Engineer: Which surface of the target does this nanobody cover?

Analyst: It lies over a strand, a nearby helix and the adjoining loops of a bacterial HicA family toxin, from a type II toxin-antitoxin system. All structures here are models, and every effect on binding comes from a calculation, not an experiment.

Engineer: The target sequence is: MPKLNPVSRKELMRKLKAFGFAGPFSGGNHPYFENNSERIFIPNPHGRDIGIPILKQMLKQLRISRDRFLKL

The starting nanobody is: QVQLVETGGGLVQTGGSLRLSCKASGRTFNIIYMGWFRQAPGKERDFVAKINTKGDSTTYADSVKGRFTISRDNASNMVYLLMNNLKPEDTAVYYCAAETEFKFGGIVIMKHEYWGQGTQVTVSS

Modelled complex:
Amino acid sequence: MPKLNPVSRKELMRKLKAFGFAGPFSGGNHPYFENNSERIFIPNPHGRDIGIPILKQMLKQLRISRDRFLKL
Amino acid sequence: QVQLVETGGGLVQTGGSLRLSCKASGRTFNIIYMGWFRQAPGKERDFVAKINTKGDSTTYADSVKGRFTISRDNASNMVYLLMNNLKPEDTAVYYCAAETEFKFGGIVIMKHEYWGQGTQVTVSS
């Protein structure tokens, strides 16, 4: 099984669109993506990479499997 | 898990009033907003009102402004919708809803994942 690696915020945003989130939208202070049941805010898209612990928690909350995330 | 239970629906004449109640129970610590939606037969579920956890920010659909008041009692995890000057077009099933928020590593996820079973409000002429 391939392992999770840190991802750039830009790469995360690309994958969110591939998972069917619409965005980015302007939400006042922060850009966000949304689908029918969830809205995700990713401030400062040029910030540091998203590390593995944060990525694991994000995938858990969005109910996206590791394999699906890596595939797209 | 969060459970939401609505009460207070019923039959009322035009111009009348009702107070809906919603009790939240379970793991409520991630709730940032609670509110009310309504669904008339054959229509989509429409937003009515919401209130934040602190109780100092409220939002209303235009169709109910000035007639409906949302409030909360944090000690009892209760949210209320006082509906005054009711009209036949207010007839619907009213649903309590909760938004949850998860913050981690500068990322915020908001979910609309908890709904009550609904309470019928019928406004007759």

How do they meet?

Analyst: Through the binder's CDR3, numbered sequentially along the chain rather than by an antibody scheme. Binder residues V108, M110 and H112 form backbone hydrogen bonds with the target's F41, R39 and S37. The binder's F102, F104, I109 and K111 reach the target helix, which runs through I54 to L62. Each mutant is compared with the incumbent, the best design so far.

Engineer: What does V108→S do in the binder?

Analyst: The prediction is essentially unchanged, so valine stays. Serine keeps both the backbone hydrogen bond and the packing against the target's F41, although binder I107 loses touch with target I50. A backbone bond needs no particular side chain, which may explain the tolerance.

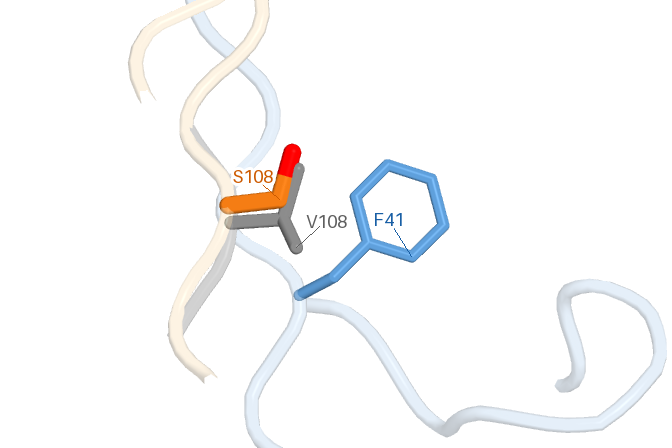
V108→S beside target F41, with the old side chain in gray, the new one in orange and target residues in blue. Each close-up shows one of several predicted models, with close polar atoms joined by dashes; the discussion ignores those that don't recur across predictions.

Engineer: And F102→L?

Analyst: It comes out level in the prediction and is not kept. Leucine rests against Q61 on the target helix just as phenylalanine does, so that contact seems not to require a ring.

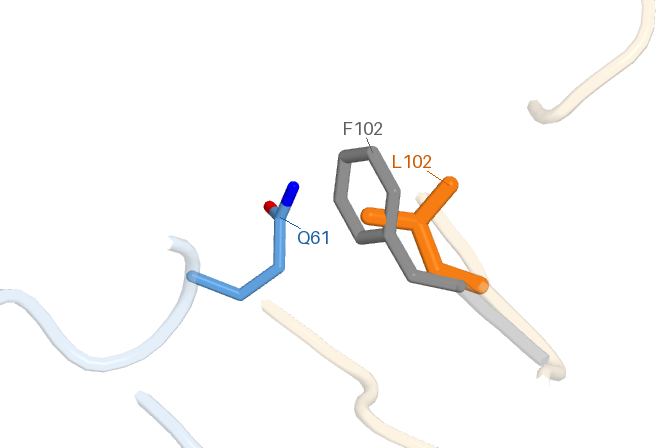
F102→L next to target Q61.

Engineer: How does M110→Y fare?

Analyst: This mutant comes out ahead in the prediction and becomes the incumbent. Methionine bonds to the backbone of target R39 and leans on F41. Tyrosine does both and also lies against R39. A flat aromatic ring suits a surface made of arginine and phenylalanine, a plausible source of the gain. Nearby, binder V108 stops packing against F41, and I107 trades target I50 for P43.

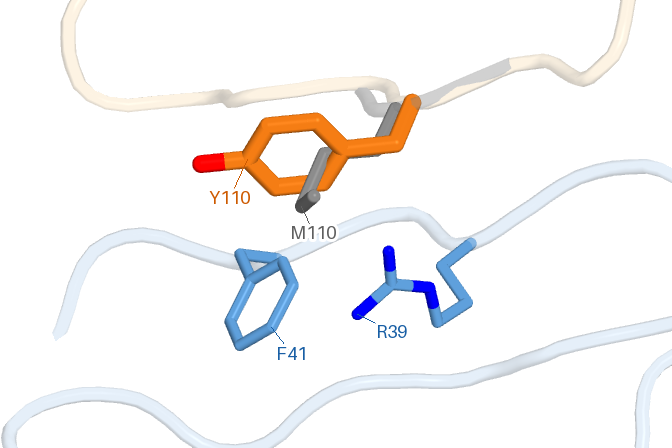
M110→Y with target R39 and F41.

Engineer: What about H112→W?

Analyst: It is predicted to stabilize the complex, so W112 joins Y110 in the incumbent. The backbone bond to the target's loop residue S37 survives, and the larger ring now presses against that serine too. The extra coverage seems to outweigh binder K111 losing some packing with target Q61, and binder K50, in CDR2, coming near the like charge of target R39.

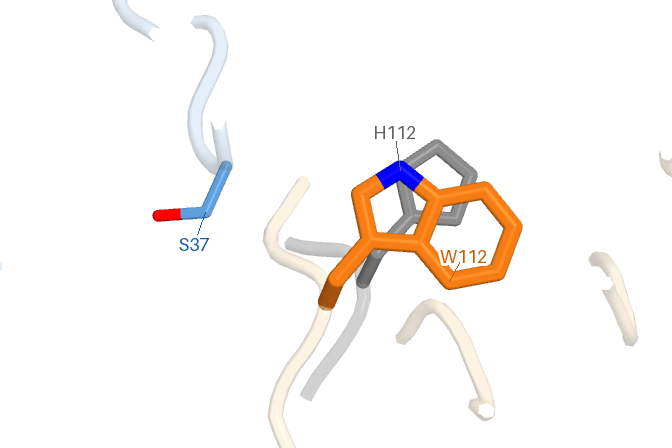
H112→W alongside target S37.

Engineer: What happens with F104→T?

Analyst: The predicted result is about even, and phenylalanine stays. Its ring spans I54, Q57, M58 and Q61 on the target helix, whereas threonine reaches only Q57, with which it forms a hydrogen bond. Binder F102 also gains contact with Q57, while I107 leaves P43 and I54. The new interactions may offset the lost ones in this design.

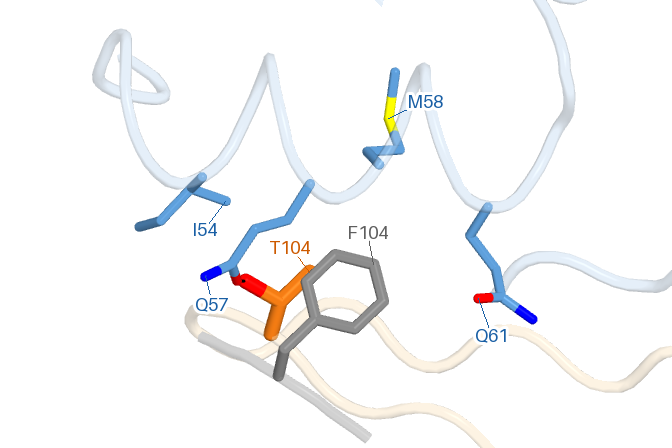
F104→T facing target I54, Q57, M58 and Q61.

Engineer: And K103→R?

Analyst: The prediction hardly moves, and the change is dropped. Neither residue makes a lasting contact with the target, and the positive charge is preserved.

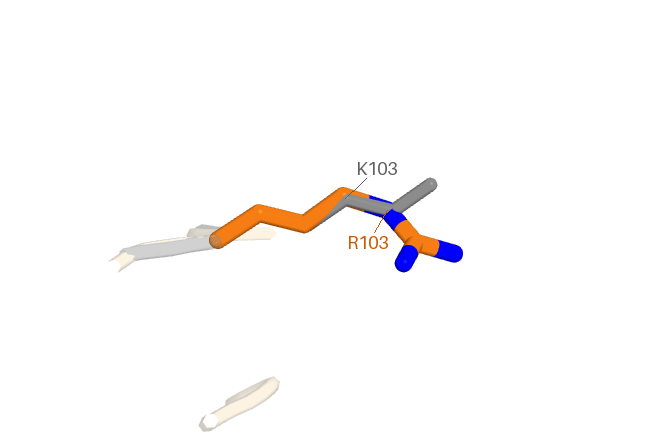
K103→R, with no target residue near enough to be drawn.

Engineer: Where does I109→T land?

Analyst: Far behind in the prediction, so the incumbent stands. Isoleucine sits between the target's strand and helix, touching I40, M58, Q61 and L62. Threonine retains I40 and Q61 but loses M58 and L62. A shorter, polar side chain probably leaves this largely hydrophobic site underfilled.

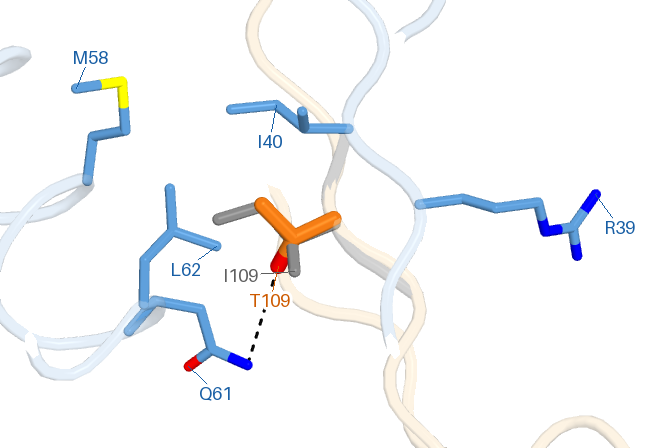
I109→T among target R39, I40, M58, Q61 and L62.

Engineer: How about F102→I?

Analyst: It makes no real difference to the prediction and is set aside. Isoleucine meets target Q61 as phenylalanine and leucine do, though binder I109 slips away from target M58. Position 102 appears to accept hydrophobic side chains of several shapes.

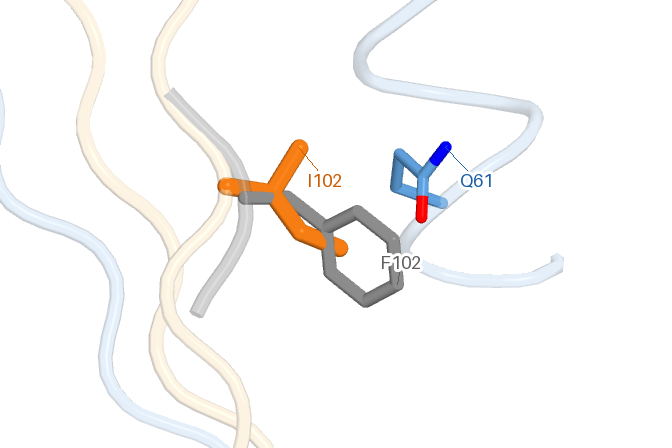
F102→I beside target Q61.

Engineer: What does I109→W give?

Analyst: A mutant that comes out ahead in the prediction and takes over as incumbent, carrying Y110 and W112 with it. Tryptophan keeps isoleucine's contacts with target I40, M58, Q61 and L62 and adds a hydrogen bond to E38, while binder I107 gives up I40. Together with the threonine result, this suggests a site that rewards hydrophobic bulk, with the indole NH offering a donor for the nearby acid.

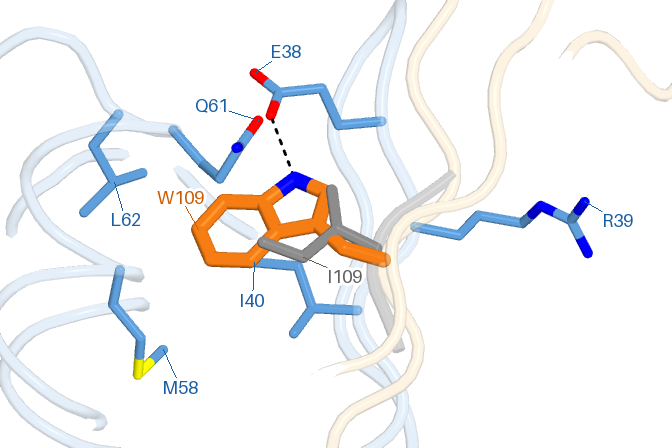
I109→W with target E38, R39, I40, M58, Q61 and L62.

Engineer: And F104→L?

Analyst: That is predicted to destabilize the complex and is not kept. Leucine still touches target I54, Q57 and M58 but no longer Q61. Binder K111 also loses a hydrogen bond to Q61, and binder E113 its salt bridge with target R63. The ring may help seat the rest of the loop. Threonine's neutral result came before W109 was present, so the two mutants are not directly comparable.

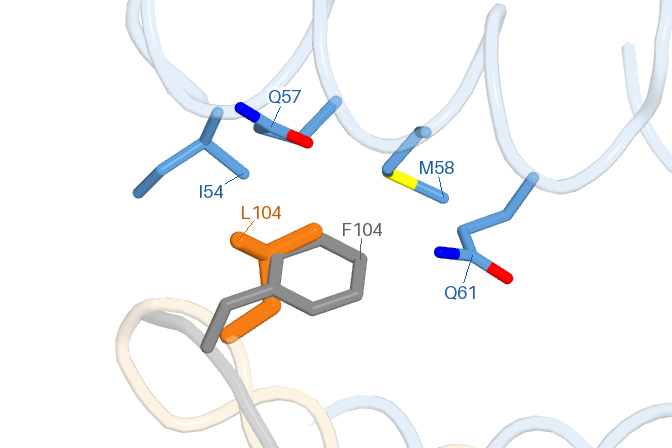
F104→L against target I54, Q57, M58 and Q61.

Engineer: What is the outcome for V108→N?

Analyst: It falls far behind in the prediction, and valine stays. The backbone bond to target F41 remains, but binder F102 loses contact with target Q61, and K111 loses its hydrogen bonds to that residue. Serine was tolerated in the starting design, so polarity alone is a poor explanation. Asparagine may suit the strand-like backbone less well, but the local contacts do not show why.

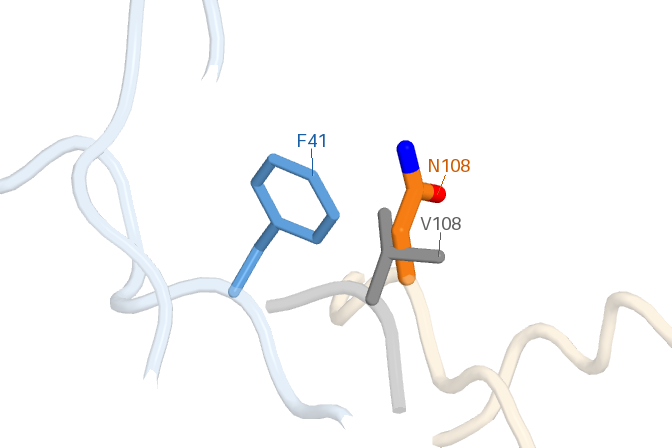
V108→N next to target F41.

Engineer: How does I107→M compare?

Analyst: The mutant comes out behind in the prediction and is discarded. In the incumbent, isoleucine leans on target M58, and methionine extends that to I40, P43 and I54. Although binder F102 picks up Q57, F104 loses Q61 and K111 no longer hydrogen-bonds to it. The local gain seems to come at a cost along the helix.

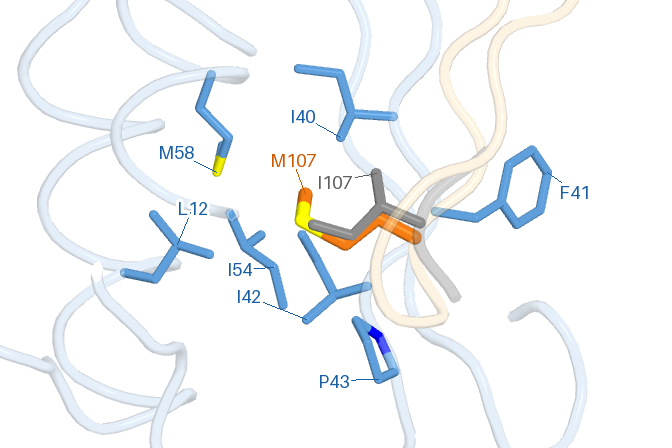
I107→M near target I40, P43, I54 and M58.

Engineer: And K111→T?

Analyst: The models predict that it destabilizes the complex, so lysine stays. Lysine lies along target E38 and Q61 and hydrogen-bonds to Q61, including its backbone. Threonine keeps only the contact with E38, and the bridge from binder E113 to target R63 disappears, while F102 gains Q57. Lysine's reach and bonding appear to be worth its closeness to the positive R63.

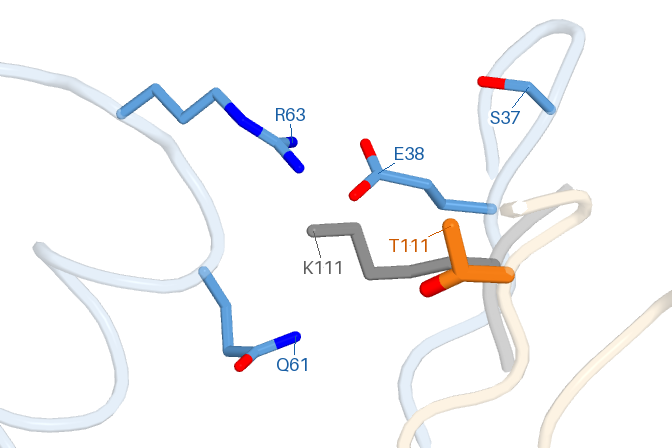
K111→T with target S37, E38, Q61 and R63.

Engineer: What about I107→V?

Analyst: It roughly ties with the incumbent in the prediction and is not adopted. The shorter side chain exchanges target M58 for P43, apparently one small nonpolar contact for another of similar worth.

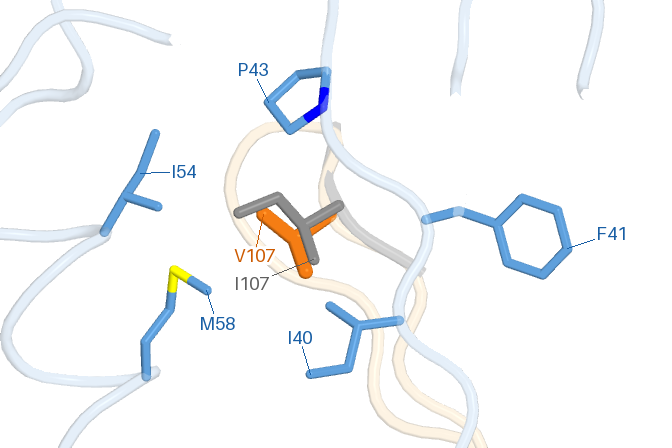
I107→V near target I40, F41, P43, I54 and M58.

Engineer: Where does F104→Q come out?

Analyst: Far behind in the prediction, leaving the incumbent in place. Glutamine touches only target Q57, giving up I54, M58 and Q61, and it lacks the hydrogen bond threonine made. As with leucine, a K111 bond to Q61 and the E113 bridge to R63 are lost. With W109 present, at least, this patch of helix seems to favor a broad hydrophobic ring.

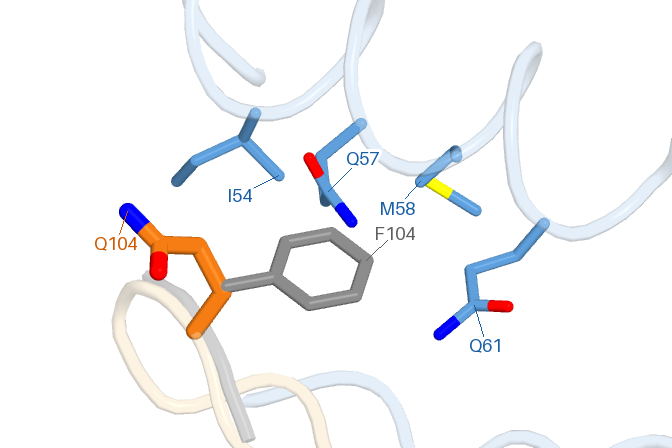
F104→Q facing target I54, Q57, M58 and Q61.

Engineer: What does G105→M do?

Analyst: It is predicted to destabilize the complex, and glycine is retained. Glycine only grazes target P43 and I54. Methionine makes firmer contact with I54, and binder F102 gains Q57, but F104 loses M58 and Q61, and K111 loses a bond to Q61. Adding a side chain may crowd the loop or restrict a bend that glycine allows.

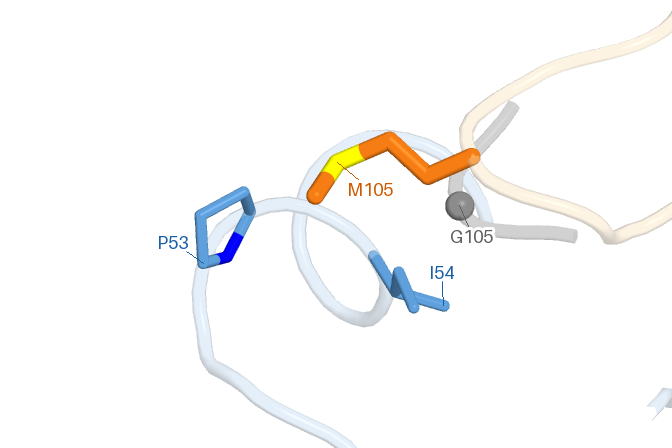
G105→M beside target P53 and I54.

Engineer: And I107→F?

Analyst: The prediction is about the same, so isoleucine stays. Beyond target M58, the ring reaches L12, I42, P43, I50 and I54. Yet binder F104 loses Q61, K111 loses a bond to it, and E113 parts from R63. Gains and losses may cancel: as with methionine, reaching further here accompanies lost contacts around Q61.

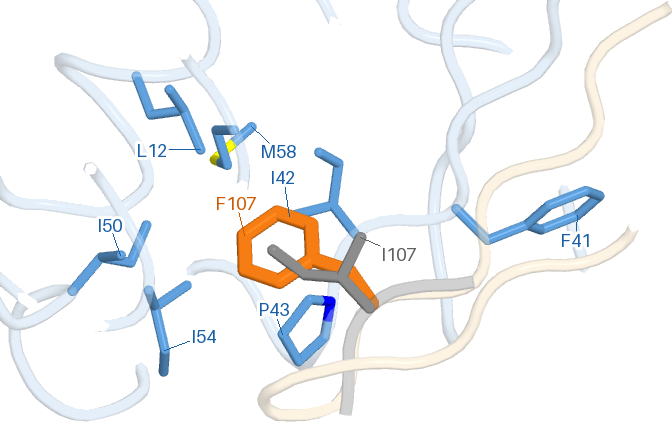
I107→F among target L12, I42, P43, I50, I54 and M58.

Engineer: How does E113→M fare?

Analyst: It leaves the prediction much as it is and is not carried forward. Glutamate forms a salt bridge with target R63, while methionine finds no stable partner, and binder F102 loses Q61 as well. The bridge therefore seems to contribute little, which weakens it as an explanation for the earlier setbacks.

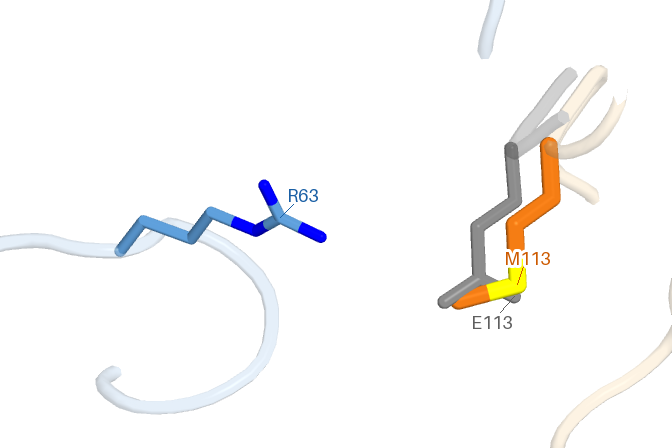
E113→M near target R63.

Engineer: Which design is best overall?

Analyst: The one combining I109→W, M110→Y and H112→W: QVQLVETGGGLVQTGGSLRLSCKASGRTFNIIYMGWFRQAPGKERDFVAKINTKGDSTTYADSVKGRFTISRDNASNMVYLLMNNLKPEDTAVYYCAAETEFKFGGIVWYKWEYWGQGTQVTVSS

It comes out far ahead of the starting nanobody in the prediction, with a confidently modelled interface. That model also shows a salt bridge between binder E99 and target R39.

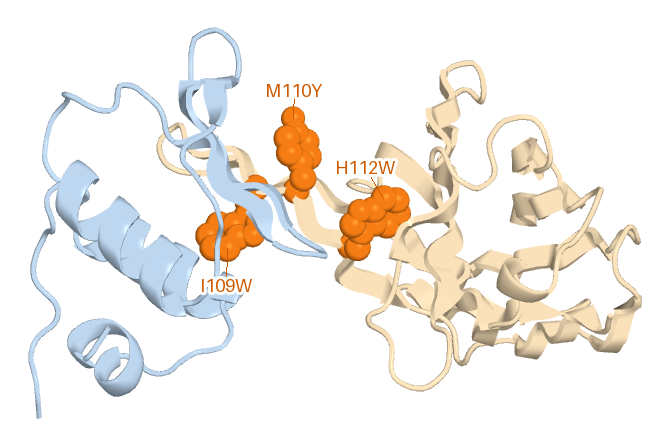
The whole final complex, with the target in pale blue, the binder in pale orange and the side chains that differ from the start as orange spheres.

Engineer: So what does this target want from a binder?

Analyst: The predictions favor a CDR3 whose backbone pairs with target F41, R39 and S37 through positions 108, 110 and 112, with large aromatic side chains along that stretch. Tryptophan at 109 fills the hydrophobic site between strand and helix and bonds to E38, tyrosine at 110 covers R39 and F41, and tryptophan at 112 covers S37. On the helix, they favor phenylalanine at 104 and lysine at 111, both engaging Q61. Positions 102, 103 and 113 tolerate the changes tried, and 107 accepts valine or phenylalanine without gain.

They argue against threonine at 109 or 111, asparagine at 108, methionine at 105 or 107, and leucine or glutamine at 104. Added contact tends to help in these models when the backbone pairing and the hydrogen bonds to Q61 survive alongside it.